# Mutational analysis of a nanobody against a Leptolyngbya boryana transport-associated protein

The surface covered by this nanobody (VHH) lies on a transport-associated protein from Leptolyngbya boryana. It combines a largely hydrophobic helical face with a neighbouring loop whose backbone is available for hydrogen bonding.

Target sequence: MTSSLLSKIPPERVGLTGEYDHSGLAKRVLQAFQAEFSSEELEGVRVTQRGKIVVLLGSVADDHMLARLVWIALRAEGAIGVETTGIRLK

Starting binder sequence: QVQLQESGGGLVQAGGSLTLSCAVSGLTVSNYDMGWFRQAPGKEREFVAAIERDRGLTYYTDSVKGRFTISRDNAKNTVFLQMNSLKPEDTAVYYCAARRSEGGVFTIPEGSFQYWGQGTQVTVSS

The two are predicted to dock like this:
């Protein structure tokens, strides 16, 4: 787990390589999704953020997949919540 | 006046099972995110499980996955935590908590929960 105190970058703005990235949380969440799901499974899923809130948009196959995505996102460094109002089941 | 009252705690041998209940008055459980937290002696209170309002999805901390199940009975306005395969490290005071879901955002930090029960002791002996 990367320590934001050492970088002085807010945790939600830490990018994929530790650099400042305004969308760093969203990119790290997408990367974590890609580690657990195939590109076909993630088709139609988009990840954005509003500050420390991860925003999931698009479509997923079922509620089990959605719950897995939400849990992964909640564990990302700098996340305090996940919004799923923009997600539909295929 | 909102009240959350936990029950079902007690002493159990390792490998055993318990069901915790949280009887709720003053709010309707189907309109809230409901959760269970626990606090072992000398430790901070930690998230255990939650059931979210909108879709009824359930979430569990890693150490209890596959062993614990959160559920709710909307007719009885009650939330449950079924605890199987109990381990000594599950020993703690267990708290029921409720949060009004706002903006469709799900969170797990305890500071996001507004209503809390008094807790029920679970002790797992070896």
């Amino acid at each position: 787990m990367t320590s934001s105190l050492l970088s002085k970058i807010p945790p939600e703005r830490v990018g994929l390589t530790g650099e400042y990235d305004h969308s760093g949380l969203a990119k790290r969440v997408l990367q974590a999704f890609q580690a657990e799901f195939s590109s076909e499974e993630l088709e139609g899923v988009r990840v954005t953020q509003r500050g420390k809130i991860v925003v999931l948009l698009g479509s997923v196959a079922d509620d089990h997949m959605l719950a897995r995505l939400v849990w992964i996102a909640l564990r990302a460094e700098g996340a305090i919540g996940v919004e799923t109002t923009g997600i539909r089941l295929k | 006046q909102v009240q959350l009252q936990e029950s079902g705690g007690g002493l159990v041998q390792a490998g055993g099972s318990l069901t915790l209940s949280c009887a709720v008055s003053g709010l309707t459980v189907s309109n809230y995110d409901m959760g269970w937290f626990r606090q072992a002696p000398g430790k901070e209170r930690e998230f255990v499980a939650a059931i979210e309002r909108d879709r009824g999805l359930t979430y569990y901390t890693d150490s209890v996955k596959g062993r614990f199940t959160i559920s709710r009975d909307n007719a009885k306005n009650t939330v449950f935590l079924q605890m199987n395969s109990l381990k000594p490290e599950d020993t703690a005071v267990y708290y029921c908590a409720a949060r009004r879901s706002e903006g469709g955002v799900f969170t797990i930090p305890e500071g996001s929960f507004q209503y809390w029960g008094q807790g029920t002791q679970v002790t797992v002996s070896s």

Residues are numbered sequentially along each chain, without an antibody numbering scheme. The target helix presents Asp63, Leu66, Ala67, Val70, Trp71, Leu74 and Arg75, and the loop runs from Ala79 to Ile87. The binder's CDR2 and framework lie mainly against the helix, while CDR3 spans helix and loop.

Each round makes one mutation in the template, the best design so far. All structures and outcomes are computational predictions, untested by experiment.

## The helical face and the base of CDR3

The first round makes L57H in CDR2, where the binder's leucine rests against target Asp63, Leu66 and Ala67. The variant's engagement with the target likely fades sharply. No reliable binding arrangement emerges, perhaps because a polar imidazole is a poor substitute for leucine on this mostly nonpolar patch.

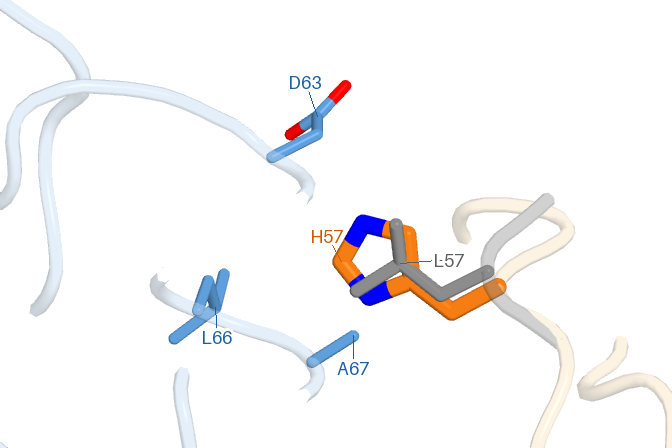
The L57H site beside target Asp63, Leu66 and Ala67, with the old side chain in gray, the new one in orange and target residues in blue. In every panel, a dashed line is a polar contact in that particular model; the text counts only contacts that most of the models share.

F113Y alters a CDR3 phenylalanine that has no persistent contact with the target. The variant is predicted to associate far more readily and becomes the template. The tyrosine makes no lasting contact either. Elsewhere, binder Thr107 exchanges its packing on target Ile80 and Gly81 for a hydrogen bond to the Ile80 backbone, and binder Val105 leaves target Glu83. The effect may be indirect, through the conformation of CDR3.

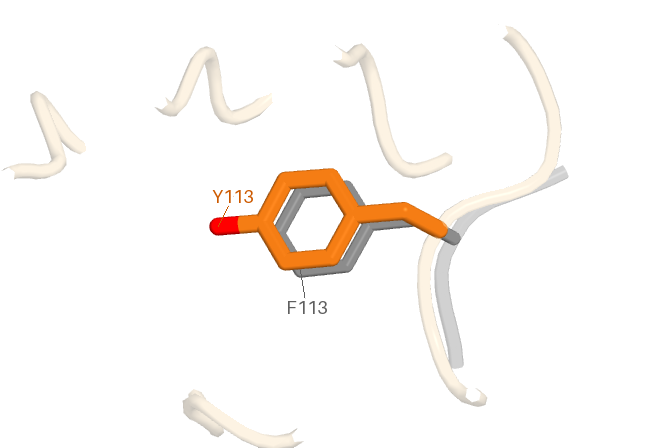
The F113Y site, with no target residue near enough to be drawn.

## Contacts across the helix and loop

F106V replaces a CDR3 ring that lies against target Leu74, at a position whose backbone hydrogen-bonds to that of target Val82. Predicted engagement is greatly reduced. Valine keeps the backbone bond but touches target Val70 instead of Leu74. A new backbone bond between binder Gly104 and target Thr84 apparently cannot compensate for the smaller hydrophobic side chain.

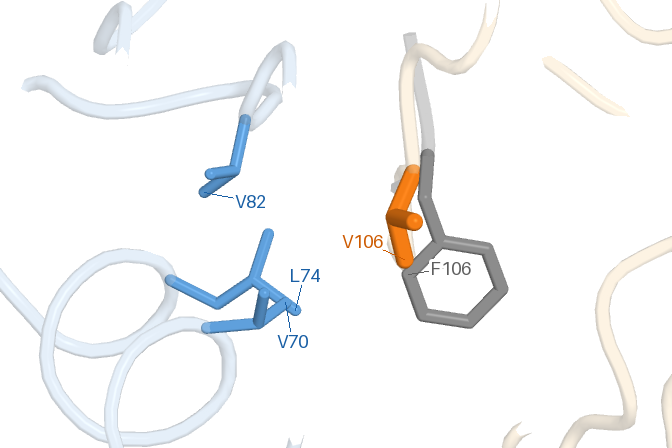
F106V with target Val70, Leu74 and Val82.

G104F adds a ring where the binder's glycine only grazes target residues Val82 to Thr85. Modelled affinity decreases steeply. The phenylalanine meets target Thr85, but binder Thr107 loses its hydrogen bond to target Ile80, suggesting that CDR3 needs glycine's small size or flexibility to sit properly.

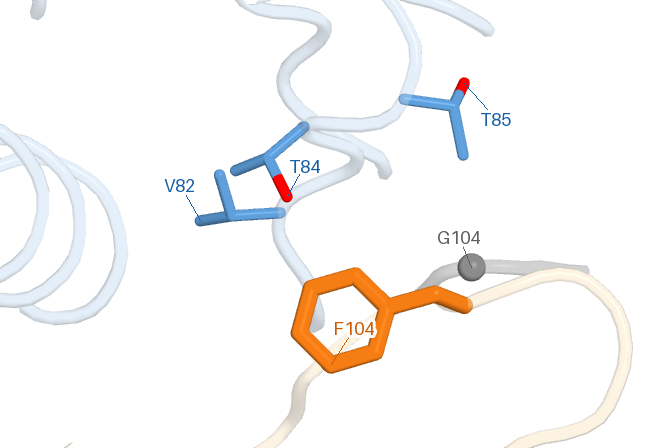
G104F with target Val82, Thr84 and Thr85.

Y59T shortens a CDR2 side chain that spans target Ala67, Val70 and Trp71. The resulting sequence is expected to bind much more loosely. Threonine reaches only Trp71, and binder Phe106 and Ile108 lose contact with target Leu74 and Trp71, respectively. Although nearby framework residues gain contacts, the broad tyrosine ring seems necessary to hold this hydrophobic cluster together.

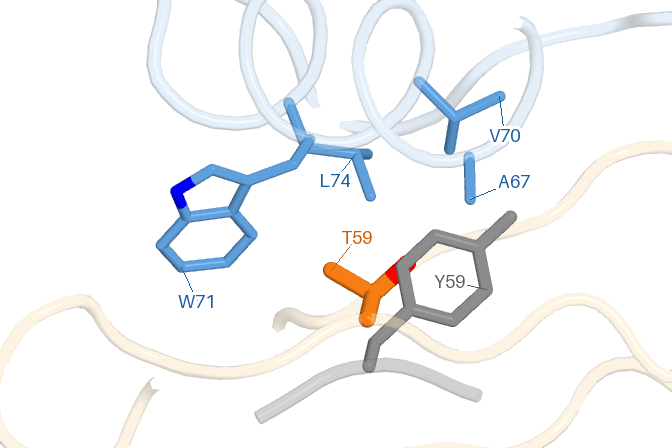
Y59T with target Ala67, Val70, Trp71 and Leu74.

F106R places a charge where the binder's phenylalanine meets target Leu74 and pairs with the Val82 backbone. The mutation is predicted to disfavor binding strongly. The variant has no dependable docked position, plausibly because burying a guanidinium group among nonpolar residues is costly.

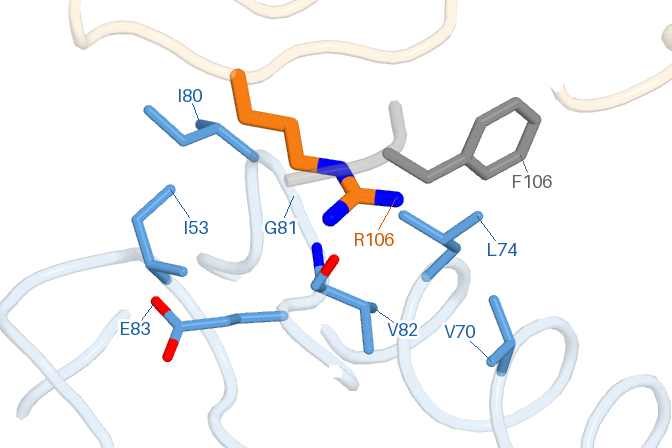
F106R laid onto the earlier design's pose, with target Ile53, Val70, Leu74 and Ile80 to Glu83.

R55N changes a CDR2 arginine that, in the template, leans on target Leu66 and hydrogen-bonds to Thr84 and the Ile87 backbone. Engagement likely weakens greatly. The complex can no longer be modelled with confidence, and asparagine is probably too short to bridge helix and loop as arginine does.

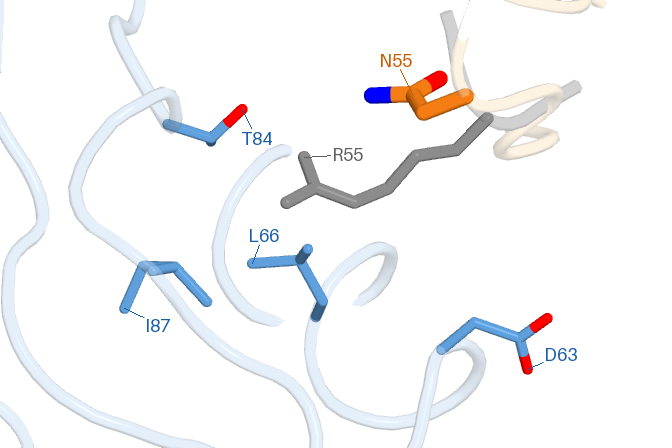
R55N with target Asp63, Leu66, Thr84 and Ile87.

T107Y replaces the CDR3 threonine that hydrogen-bonds to the backbone of target Ile80. The variant is expected to associate far less readily. Tyrosine lies against target Ile53, Ile80 and Gly81 but forfeits that bond, and binder Arg55 loses its bond to target Thr84. The added packing appears to be worth less than these polar contacts.

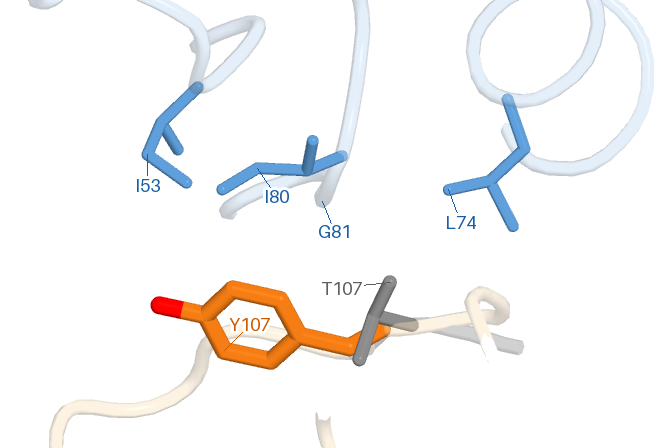
T107Y with target Ile53, Leu74, Ile80 and Gly81.

G103S modifies a CDR3 glycine that brushes target Glu83 and Thr85. Computed engagement is reduced relative to the template. Serine only skims Thr85, and while binder Val105 gains contact with target Glu83, binder Arg55 loses its bond to target Thr84. A side chain here may shift CDR3 without supplying a useful contact.

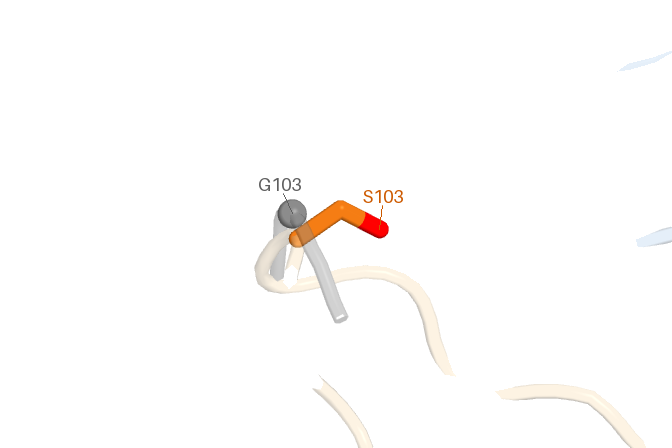
The G103S site, with no target residue within drawing distance.

R55Y substitutes a ring for the binder arginine that links target Leu66, Thr84 and Ile87. Predicted affinity decreases sharply. Tyrosine touches target Leu66 and Leu89 but makes neither hydrogen bond. Taken with R55N, this suggests that the position needs both arginine's reach and its hydrogen-bond donors.

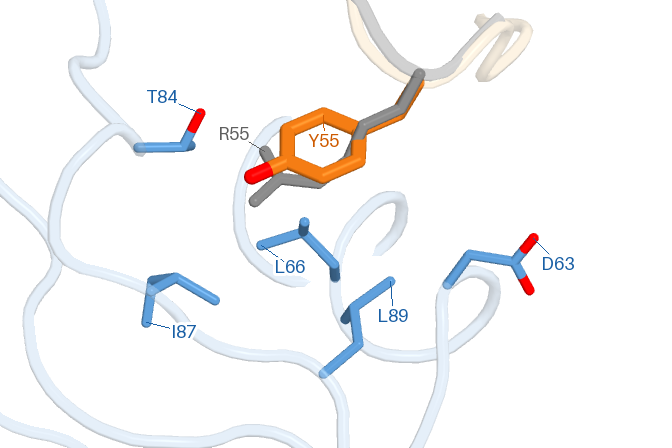
R55Y with target Asp63, Leu66, Thr84, Ile87 and Leu89.

G103T puts a branched side chain on the binder glycine at the fringe of target Glu83 and Thr85. This sequence is predicted to bind more loosely. Threonine scarcely reaches Thr85, binder Arg55 trades its bond to target Thr84 for a salt bridge with Asp63, and binder Leu57 leaves target Leu66. As with serine, the cost seems to lie in disturbing other contacts.

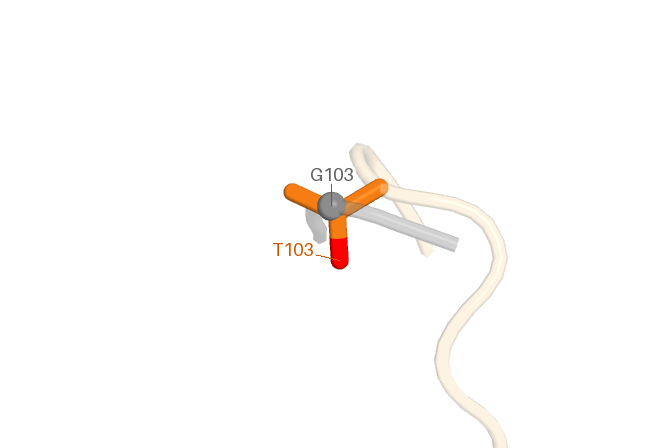
The G103T site, with no target residue close enough to appear.

## CDR3 along the target loop

P109Q replaces a CDR3 proline that makes no stable target contact. The mutation is predicted to favor binding and joins F113Y in the template. Glutamine settles against target Ile80, although binder Ile108 loses contact with target Leu74. The longer side chain, or release of proline's backbone constraint, may help CDR3 follow the target loop.

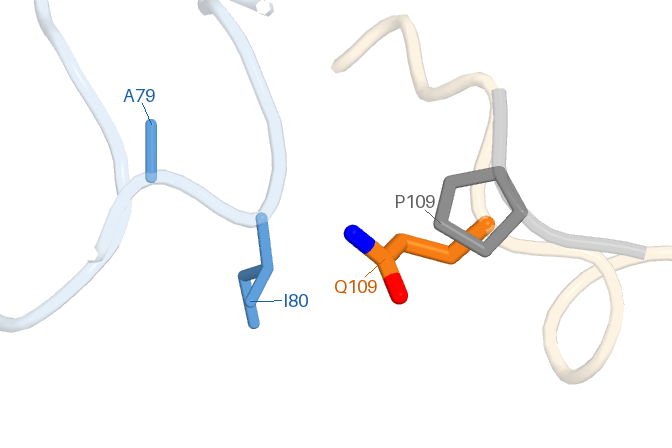
P109Q with target Ala79 and Ile80.

T107S removes a methyl group from the binder threonine bonded to the backbone of target Ile80. Engagement likely intensifies, and the mutation is carried forward. Serine keeps the bond, binder Gln109 and Arg55 gain bonds to the backbones of target Ala79 and Thr84, respectively, and binder Ile108 regains target Leu74. The smaller side chain plausibly permits a closer fit.

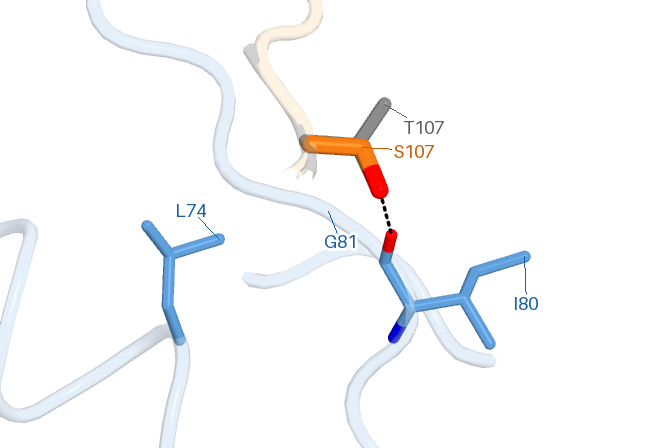
T107S with target Leu74, Ile80 and Gly81.

F106W enlarges the binder ring that contacts target Leu74 beside the backbone pairing with Val82. The variant is modelled as associating far less readily. Tryptophan retains both interactions and adds target Val70, so the contacts do not explain the loss. The indole may simply be too bulky to fit comfortably.

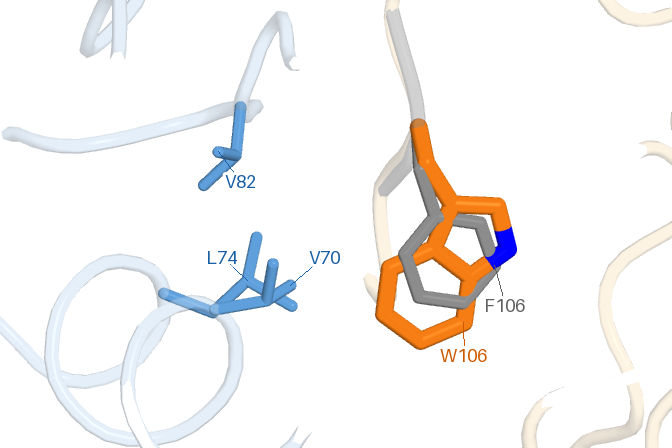
F106W with target Val70, Leu74 and Val82.

S107R exchanges the binder serine bonded to the backbone of target Ile80 for a long, charged residue. Predicted engagement is reduced. Arginine rests on Ile80 without the hydrogen bond, and binder Gln109 loses its bond to target Ala79. New contacts from binder Gly104 and Val105 apparently do not offset these losses.

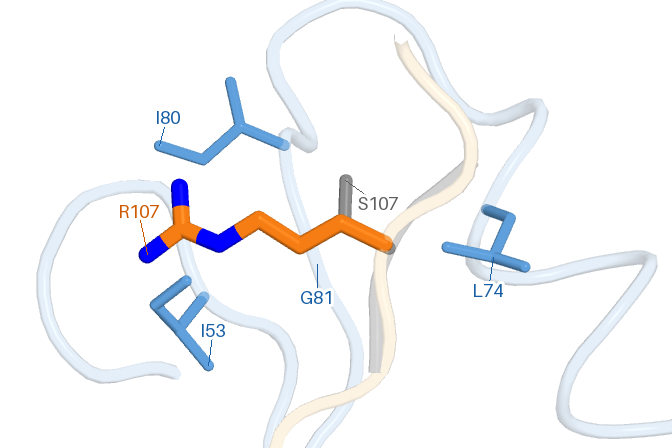
S107R with target Ile53, Leu74, Ile80 and Gly81.

F106V is now made in the updated template, where the binder's phenylalanine still meets target Leu74 and pairs with Val82. Computed affinity decreases, though less severely than in the earlier background. Valine keeps the backbone pairing, and binder Gly104 again bonds to target Thr84, but the valine side chain has no steady partner. It is probably too short to reach Leu74.

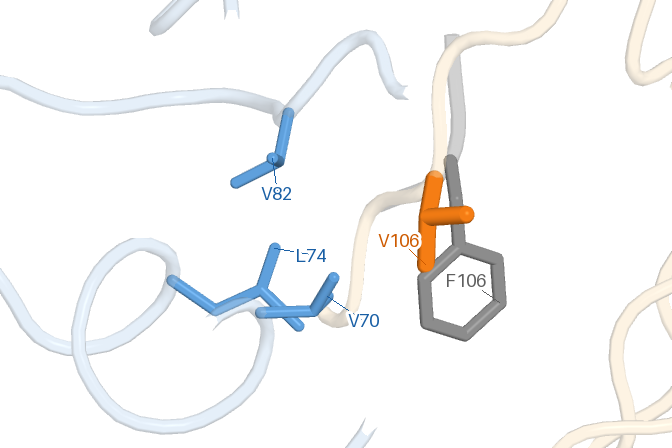
F106V in the updated template, with target Val70, Leu74 and Val82.

S101N changes a CDR3 serine that has no sustained contact with the target. The sequence is expected to bind about as tightly as the template, which is retained. Asparagine likewise finds no partner, consistent with a position that contributes little directly to the interface.

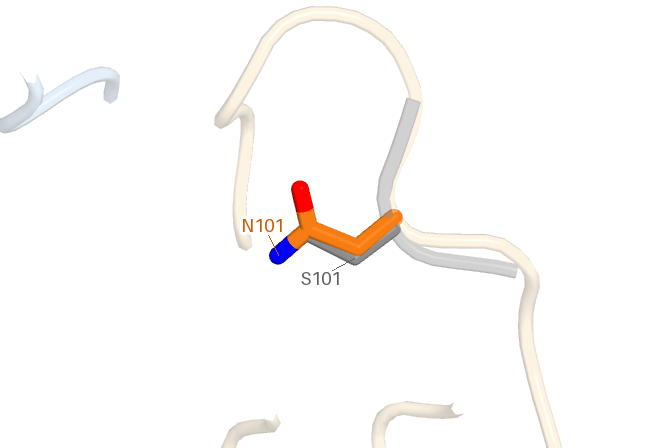
The S101N site, with no target residue near enough to be shown.

S107N introduces an amide where the binder's serine bonds to the backbone of target Ile80. The mutation is predicted to disfavor binding strongly. Asparagine preserves that bond, but binder Arg55 and Gln109 lose theirs to the backbones of target Thr84 and Ala79. Hydrogen bonding at this position thus seems most useful when the side chain is also compact.

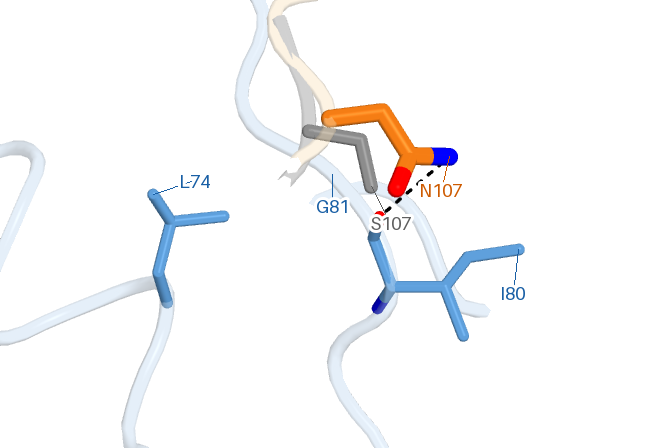
S107N with target Leu74, Ile80 and Gly81.

F106Y adds a hydroxyl to the binder ring lying on target Leu74, next to the Val82 pairing. Engagement likely fades sharply. Both local interactions persist, while binder Arg55 exchanges its bond to the target Thr84 backbone for a salt bridge with Asp63. The hydroxyl may be hard to accommodate in a nonpolar site that seems closely matched to phenylalanine.

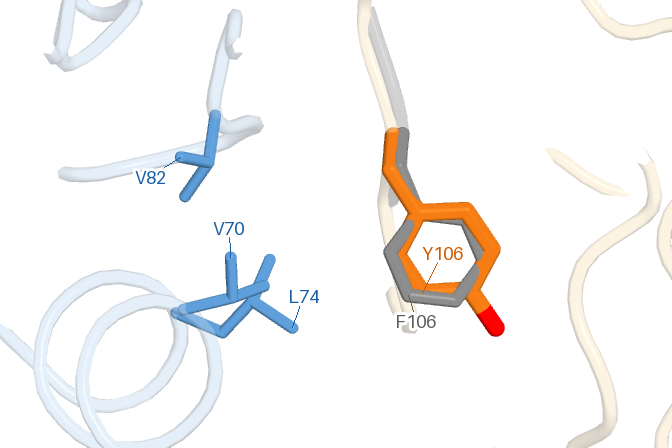
F106Y with target Val70, Leu74 and Val82.

## The interface as a whole

The best design is F113Y+P109Q+T107S, which is predicted to bind far better than the starting nanobody and has a confidently modelled interface.

Final binder sequence: QVQLQESGGGLVQAGGSLTLSCAVSGLTVSNYDMGWFRQAPGKEREFVAAIERDRGLTYYTDSVKGRFTISRDNAKNTVFLQMNSLKPEDTAVYYCAARRSEGGVFSIQEGSYQYWGQGTQVTVSS

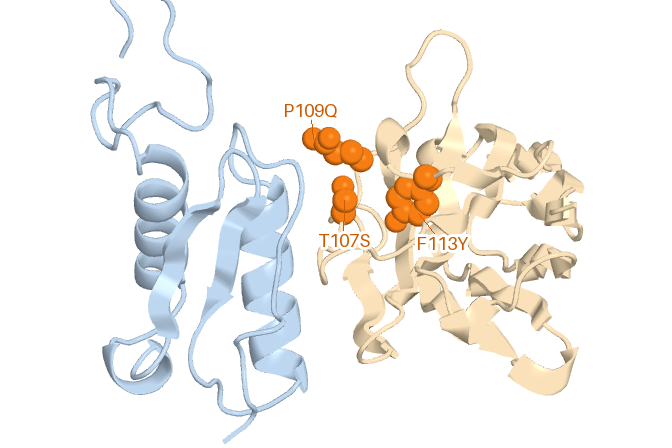
The final complex, with the target in pale blue, the binder in pale orange and the side chains of F113Y+P109Q+T107S as orange spheres.

On the target helix, the predictions favor well-fitted hydrophobic groups: binder Leu57 against Leu66 and Ala67, binder Tyr59 across Ala67, Val70 and Trp71, and binder Phe106 against Leu74. The binder's Phe47, Asp62 and Ile108 also contact target Trp71, and Asp62 forms a salt bridge with target Arg75, but no round tests these positions.

Along the target loop, the predictions favor hydrogen bonds to the backbone. Binder position 55 is best served by a long arginine reaching target Thr84 and Ile87, position 107 by a small serine bonding to target Ile80, and position 109 by a glutamine beside target Ala79 and Ile80. Glycines at binder positions 103 and 104 and tyrosine at 113 appear to support this arrangement indirectly.

The predictions argue against shrinking the binder's Tyr59, placing histidine at 57, changing the size or polarity of Phe106, or adding bulk at 103, 104 or 107. Extra packing is not expected to improve binding when it displaces the hydrogen bonds to the target loop.